Side-chain replacements in a nanobody against a putative nuclease

The target was a putative nuclease, or possibly one domain of it: MATTPEGRVKNRLKAMLKKLNVWYYMPQAGPFGRAGIPDLILIVEGRFVGVECKADRRKKPTPLQVTAMQQIEDAGGKCFVVCDYDTQDELERWITDASDTEGSRFST

The starting nanobody, numbered sequentially like the target, was: QVQLVESGGALVQPGGSLRLSCAASGFTVSNAAMRWYRQAPGKEREWVAGMRLLGNSISYEDSVKGRFTISRDDARNTVYLQMNSLKPEDTAVYYCNVYNGRKYWGQGTQVTVSS

This is the structural model for those sequences.
């Protein structure tokens, strides 16, 4: 079965998330779901993280996706667009960076 | 249960060498983004070296490049930090760290570089 360019991006990202033991799920489209929800939802140190996957740097989030990601960030979440090795590496660094210790907010 | 145990810290003269070990349990180091940090008295903990999952790349903080080497022994489930040409500025407690569902830290090992 041939994997699409975006599918390869998703598969590589999921492999990284599994190695890091990051909780994630992939929302399914439905009549009661929110429009523009990112492809993956992660929990990282208690923080809601939305990740939108695109086939390459030329593919931009839709207006609905931009709105959804902005709403997530306004509510205290964090969003990423992953389309290549560099953008996936940025996410890996963000997840694993010890200087981002604000996740301890649950300890208080 | 994830645990990290650092060892190998010692008192050493400037110019000397040390090899730190980070023994891991509860996960496999070959599938992990293992990192070394250090904290000098009165200072914030700072990143020193790390392994990334993507491309199995290794990176170092600028002040240790060429002097420190991170490595991994999969059979012993252990990560190492080889420290050469040590300077008094390298004096710190050294920690290893991993992300496995959340961030885990070892208890640290003291390195002191002094004449």
């Amino acid at each position: 079965m041939a994997t699409t360019p975006e599918g390869r991006v998703k598969n590589r990202l999921k492999a990284m998330l599994k190695k890091l033991n990051v909780w994630y799920y992939m929302p399914q489209a439905g009549p009661f779901g929110r429009a523009g929800i990112p492809d993956l939802i992660l929990i990282v140190e208690g923080r809601f993280v939305g990740v939108e996957c695109k086939a390459d740097r030329r593919k931009k989030p839709t207006p609905l996706q931009v709105t959804a990601m902005q709403q997530i960030e306004d509510a205290g979440g964090k969003c990423f667009v992953v389309c290549d090795y560099d953008t996936q590496d940025e996410l890996e660094r963000w997840i694993t960076d010890a200087s981002d210790t604000e996740g301890s907010r649950f300890s208080t | 249960q994830v645990q990290l145990v650092e060892s190998g810290g010692a008192l050493v003269q400037p110019g000397g060498s040390l090899r730190l070990s980070c023994a891991a349990s509860g996960f496999t180091v070959s599938n992990a983004a293992m990192r070394w940090y250090r904290q000098a008295p009165g200072k914030e903990r700072e990143w020193v070296a790390g392994m990334r999952l993507l491309g199995n790349s290794i990176s170092y903080e600028d002040s240790v490049k060429g002097r420190f080497t991170i490595s991994r022994d999969d059979a012993r489930n252990t990560v190492y930090l080889q420290m050469n040409s040590l300077k008094p500025e390298d004096t710190a407690v050294y920690y290893c760290n991993v992300y496995n569902g959340r961030k885990y830290w070892g208890q640290g090992t003291q390195v002191t570089v002094s004449s």

All structures, and the effect of every sequence change, were computed rather than measured.

The first variant changed the nanobody's Lys103 to His, in CDR3, and was predicted to bind tighter than the starting design. Lysine had hydrogen-bonded to the backbone of target Asp97. Histidine gave that up but kept a main-chain bond to target Glu45 and packed against Glu45, Thr96 and Ala98. A compact ring may suit this patch better than a long, flexible chain. This variant became the working design.

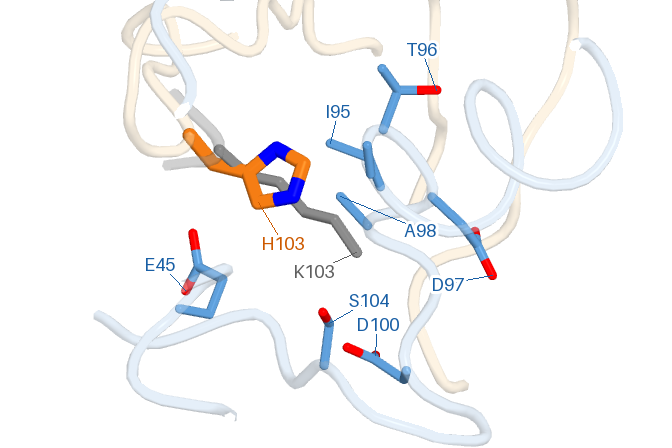
Lys103 to His near target Glu45, Thr96, Asp97 and Ala98, with the old side chain gray, the new one orange and target residues blue. The close-ups each come from a single predicted structure, whose polar contacts are dashed; the text goes by what most predictions agree on, which may be fewer bonds.

The next variant combined Ala32 to Gln in CDR1 with Arg52 to Phe in CDR2. According to the prediction, it bound far worse than the working design. Glutamine reached the backbone of target Lys19, where alanine had made no lasting contact. Phenylalanine lay against target Glu92 and Arg93 but could not keep arginine's salt bridge to Asp89. That loss may have mattered, though the two effects could not be separated. The pair was dropped.

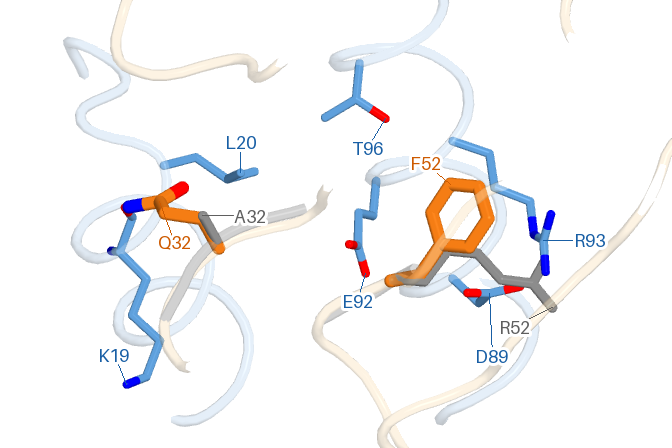
Ala32 to Gln and Arg52 to Phe, with target Lys19, Asp89, Glu92 and Arg93.

Introducing Arg52 to Asp, Leu54 to Ser and His103 to Lys lowered predicted binding. Aspartate only grazed target Glu92, and serine lost leucine's contacts with target Tyr85, Gln88, Asp89 and Glu92. Lysine hydrogen-bonded to target Asp97 and Thr101, which apparently did not make up for CDR2's reduced contact with the helix. The working design stayed unchanged.

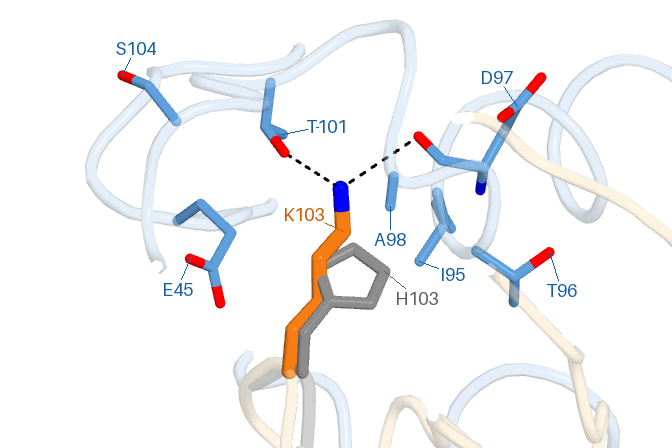
His103 to Lys, with target Glu45, Asp97, Ala98 and Thr101.

With Arg52 to Ser and His103 to Lys in place, modelled binding fell sharply. Serine hardly reached the target, and nearby Leu54 lost its contacts with target Asp89 and Glu92. Lysine again bonded to the backbone of target Asp97 in place of packing on Thr96. A short residue at 52 probably left CDR2 poorly supported, although the contacts did not explain why this variant fell further than the previous one. It was set aside.

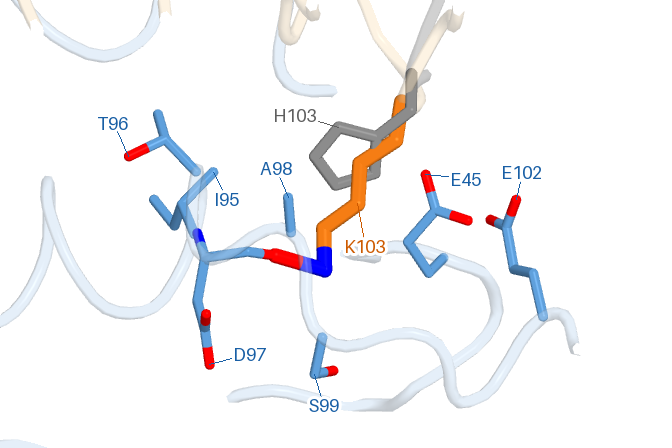
His103 to Lys, with target Glu45, Thr96, Asp97 and Ala98.

For Tyr99 to Thr, Asn100 to Leu and Gly101 to Asn, all in CDR3, the model indicated greatly impaired binding and gave no reliable placement of the nanobody. In the working design, tyrosine covered target Val44, Glu45, Ile95 and Thr96, asparagine hydrogen-bonded to target Asn21, and glycine paired backbone to backbone with target Leu20. All three contacts were put at risk together, so no single replacement could be blamed. None was kept.

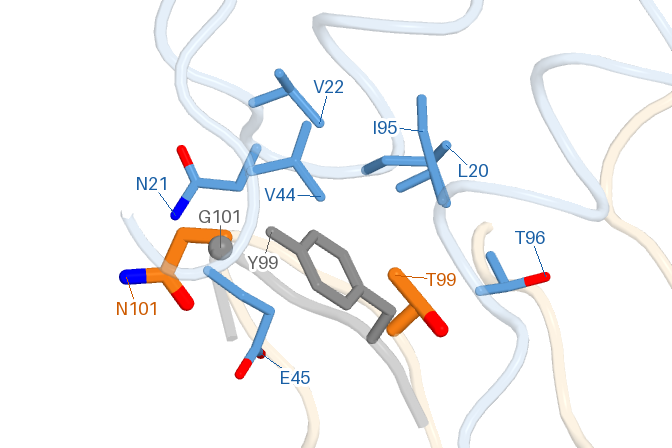
Tyr99 to Thr and Gly101 to Asn, laid onto the earlier design's pose near target Leu20, Asn21, Val44 and Ile95.

The variant with Asn31 to Arg, Leu53 to Tyr and Gly101 to Asp was predicted to bind much more weakly than the working design, with no dependable pose. Asn31 had only brushed target Lys19, whereas Leu53 had nestled against target Lys19, Leu20 and Glu92. Arginine beside a lysine, a bulky ring in leucine's place, or a side chain on the close-lying Gly101 could each have interfered. The variant was discarded.

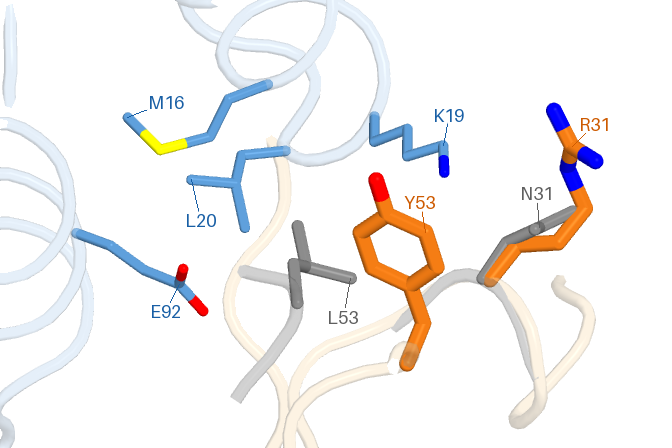
Asn31 to Arg and Leu53 to Tyr, laid onto the earlier design's pose near target Met16, Lys19, Leu20 and Glu92.

Leu54 to Ser was then tested alone. According to the prediction, it bound about as well as the working design. Serine gave up packing against target Tyr85, Gln88 and Asp89, but kept the main-chain bond to Glu92 and added a side-chain hydrogen bond to it. On this polar surface, the exchange seemed roughly even. Leucine was retained.

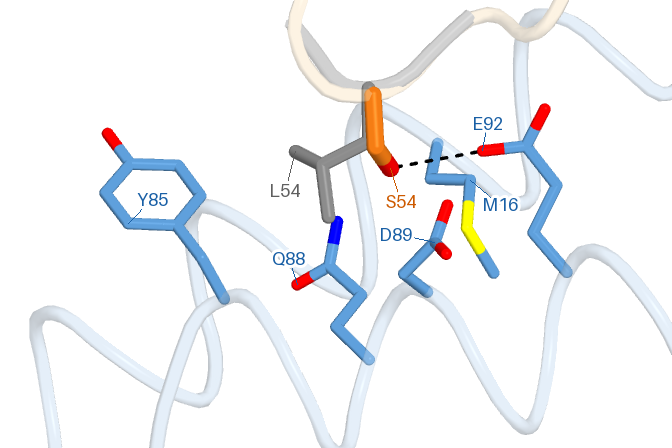
Leu54 to Ser, with target Tyr85, Gln88, Asp89 and Glu92.

Introducing Arg52 to Phe with Asn100 to Ile raised predicted binding. Phenylalanine packed across target Asp89, Glu92 and Arg93, removing both the salt bridge and a positive charge close to Arg93. Isoleucine lost the hydrogen bond to target Asn21 and made only faint contact. Elsewhere, the nanobody's Arg35 gained a salt bridge to target Glu92, and its framework Tyr37 and Glu44 bonded to the backbone of target Thr96 and Thr101, respectively. Since Phe52 had fared badly alongside Gln32, its value appeared to depend on context. This variant became the working design.

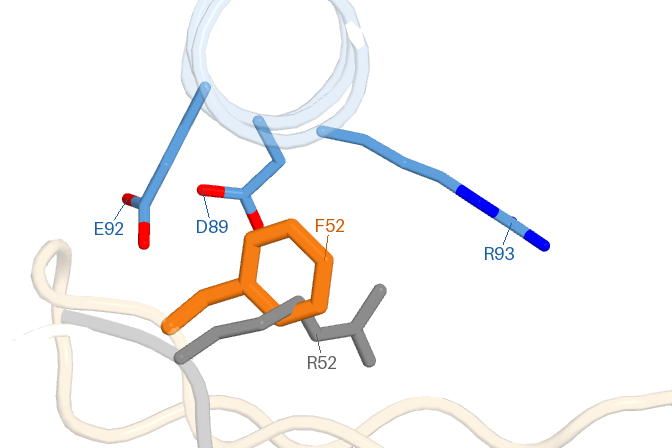
Arg52 to Phe, with target Asp89, Glu92 and Arg93.

With Met51 to Trp, Phe52 to Asn and Ser57 to Val in place, computed binding fell steeply. Tryptophan found no stable contact, asparagine only skimmed the surface that the ring had covered, and valine could not replace serine's hydrogen bond to target Asp89. The nanobody shifted and lost the bonds that its Arg35, Tyr37 and Glu44 had just gained, suggesting that CDR2 helped position the rest of the interface. These replacements were dropped.

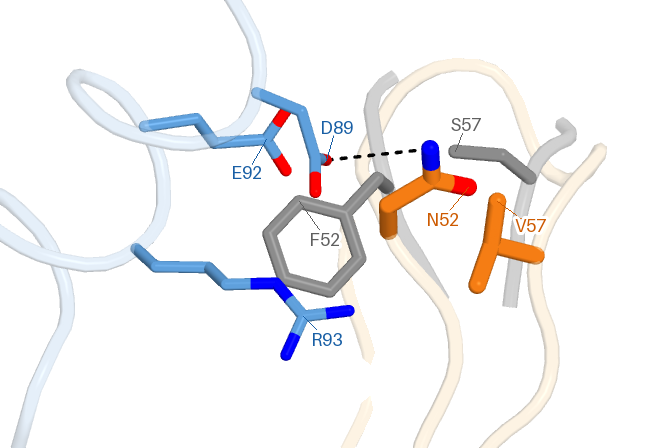
Phe52 to Asn and Ser57 to Val, with target Asp89, Glu92 and Arg93.

Model output for Tyr99 to Leu alone showed severely impaired binding, with no trustworthy pose. Tyrosine had rested on target Ile95 and Thr96. Leucine is hydrophobic too, but shorter and without the flat ring or hydroxyl, so hydrophobicity alone seemed insufficient here. Tyrosine stayed.

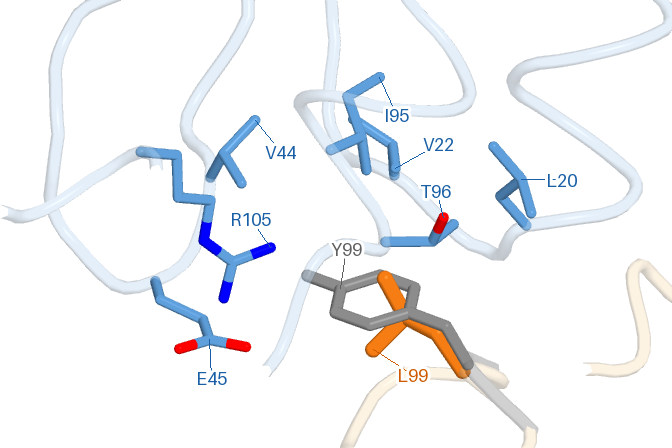
Tyr99 to Leu, laid onto the earlier design's pose near target Leu20, Ile95 and Thr96.

The variant with Leu53 to Ile and Tyr99 to Phe was expected to bind far more weakly than the working design. Isoleucine kept most of leucine's contacts but lost target Met16, while phenylalanine still lay on target Ile95 and Thr96. However, the pose moved: the nanobody's Arg35 left target Glu92 for Asp97 and came near the like-charged Arg93, and its Tyr37 lost both bonds to the target backbone. Either the altered branching or the missing hydroxyl could have been responsible. Neither replacement was kept.

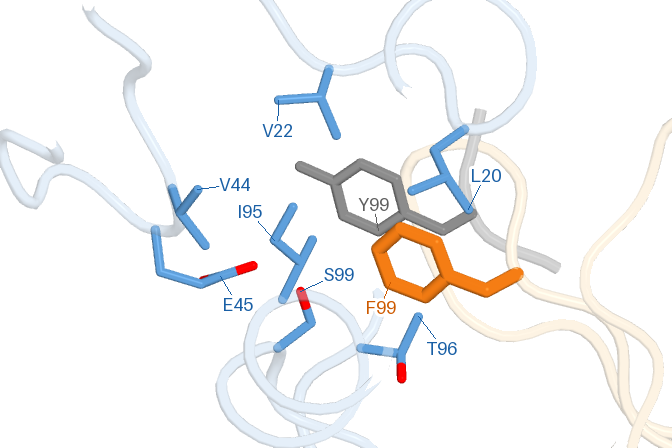
Tyr99 to Phe, with target Leu20, Ile95, Thr96 and Ser99.

Next came Ala32 to Gln, Leu54 to Ser and Gly55 to Pro. According to the prediction, this variant bound better than the working design. Glutamine again reached the backbone of target Lys19. Serine lost leucine's contacts with target Arg12 and Gln88, but still touched Tyr85 and hydrogen-bonded to Asp89. Proline added packing on Tyr85, where glycine had offered none, and may have stiffened the loop. The gain could not be assigned to one replacement, and all three entered the working design.

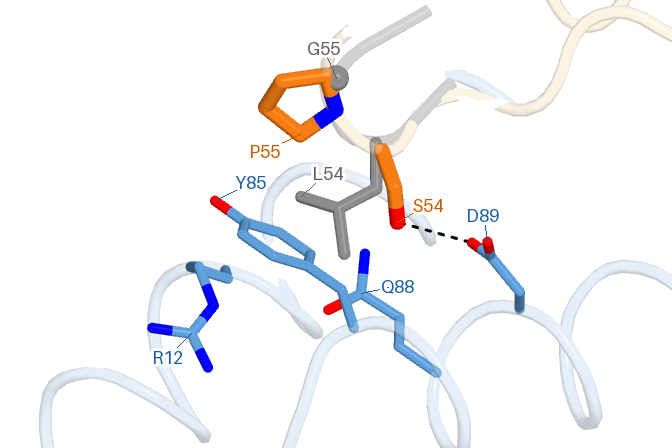
Leu54 to Ser and Gly55 to Pro, with target Arg12, Tyr85, Gln88 and Asp89.

Introducing Phe52 to His greatly lowered predicted binding. Histidine touched the same target residues, Asp89, Glu92 and Arg93, and even hydrogen-bonded to Glu92, while the nanobody's Gln32 lost its bond to target Lys19. The contacts explained little of so large a drop. Possibly the smaller, polar ring covered the helix less well and cost more to remove from water. Phenylalanine was retained.

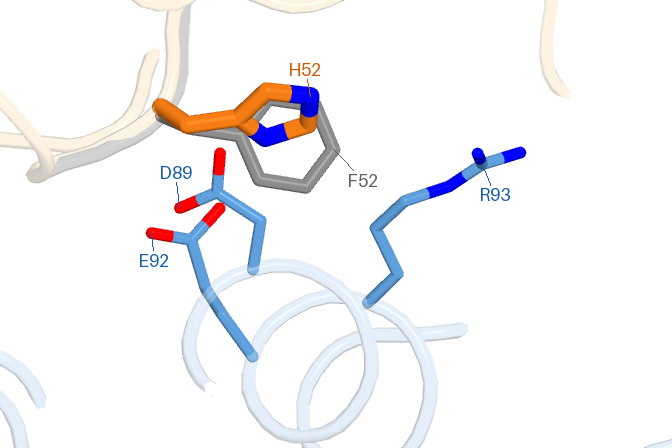
Phe52 to His, with target Asp89, Glu92 and Arg93.

With Phe52 to Tyr, Pro55 to Gly and His103 to Lys in place, modelled binding fell a long way. Tyrosine hydrogen-bonded to target Asp97 and left Asp89, glycine lost the contact with target Tyr85, and lysine traded packing on target Thr96 and Ala98 for hydrogen bonds. The nanobody's Arg35 again switched from target Glu92 to Asp97. The new polar contacts apparently did not repay these losses, and the working design stood.

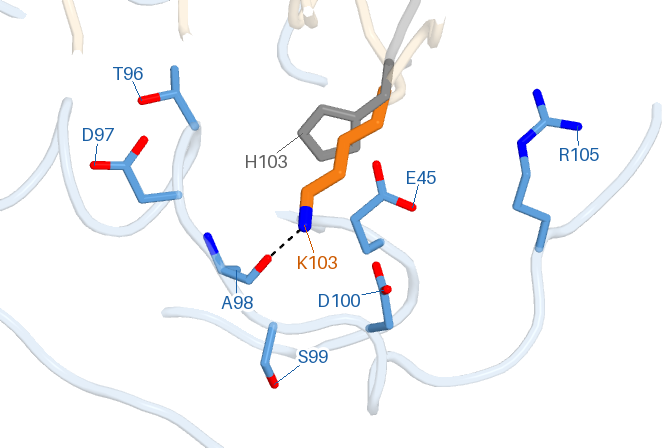
His103 to Lys, with target Glu45, Thr96, Asp97 and Ala98.

For Tyr99 to Ile, the model indicated heavily impaired binding and could not place the nanobody with confidence. Tyrosine had spanned target Leu20, Ile95 and Thr96. Like leucine, isoleucine probably lacked the reach and shape to cover them. It was not adopted.

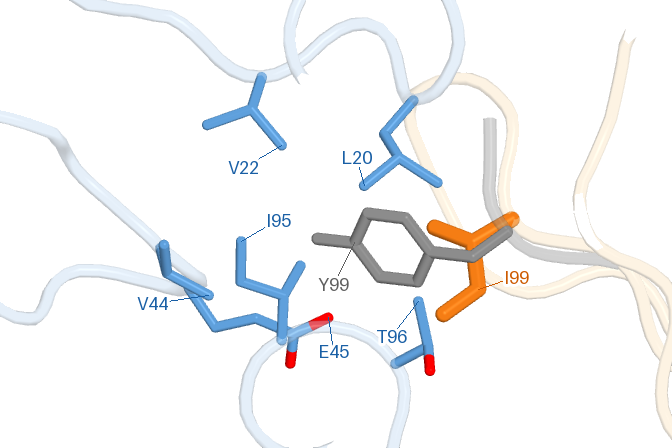
Tyr99 to Ile, laid onto the earlier design's pose near target Leu20, Ile95 and Thr96.

The Gly101 to Glu variant was predicted to bind much more weakly than the working design, and its pose was uncertain. Glycine had formed a backbone hydrogen bond with target Leu20. A side chain may crowd that close approach or disfavor the loop's shape, which would also fit the variants containing asparagine or aspartate here. Glycine stayed.

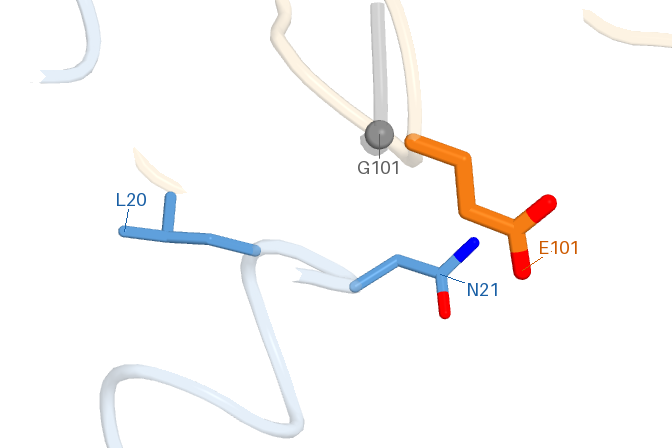
Gly101 to Glu, laid onto the earlier design's pose near target Leu20 and Asn21.

The best design overall carried Ala32 to Gln, Arg52 to Phe, Leu54 to Ser, Gly55 to Pro, Asn100 to Ile and Lys103 to His. It had a confidently modelled interface and was predicted to bind far better than the starting nanobody.

Its sequence was: QVQLVESGGALVQPGGSLRLSCAASGFTVSNQAMRWYRQAPGKEREWVAGMFLSPNSISYEDSVKGRFTISRDDARNTVYLQMNSLKPEDTAVYYCNVYIGRHYWGQGTQVTVSS

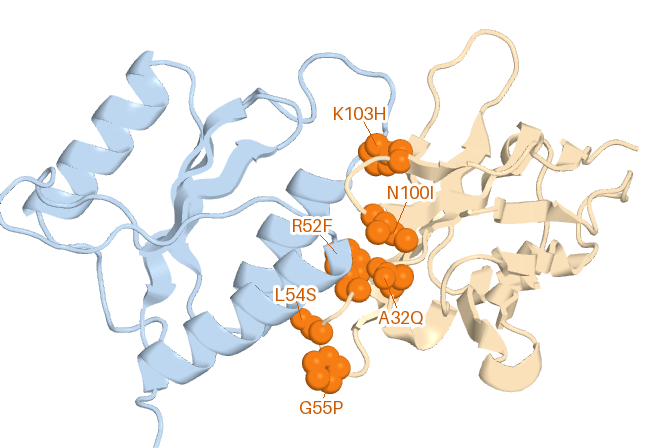
The final complex, with the target pale blue, the nanobody pale orange and side chains differing from the start as orange spheres.

Against this target, the predictions favored tyrosine at nanobody position 99, covering target Leu20, Ile95 and Thr96, and glycine at 101, beside the Leu20 backbone. They preferred histidine to lysine at 103, against target Thr96 and Ala98. In CDR2, they favored phenylalanine at 52 across target Asp89, Glu92 and Arg93, at least when accompanied by Ile100. Leu53 lay against target Met16, Lys19 and Leu20, although it was never varied alone. Ser54 and Pro55 near target Tyr85, with Gln32 reaching Lys19, were favored as a group.

The best model also retained polar links from the nanobody's Arg35 to target Glu92, Ser57 to target Asp89, Tyr37 to the target backbone, and Arg45 to target Asp100. The predictions argued against aliphatic residues at 99, the polar side chains tried at 101, and small polar residues or histidine at 52. Extra hydrogen bonds were no guarantee of better predicted binding, particularly when packing was lost or the nanobody moved.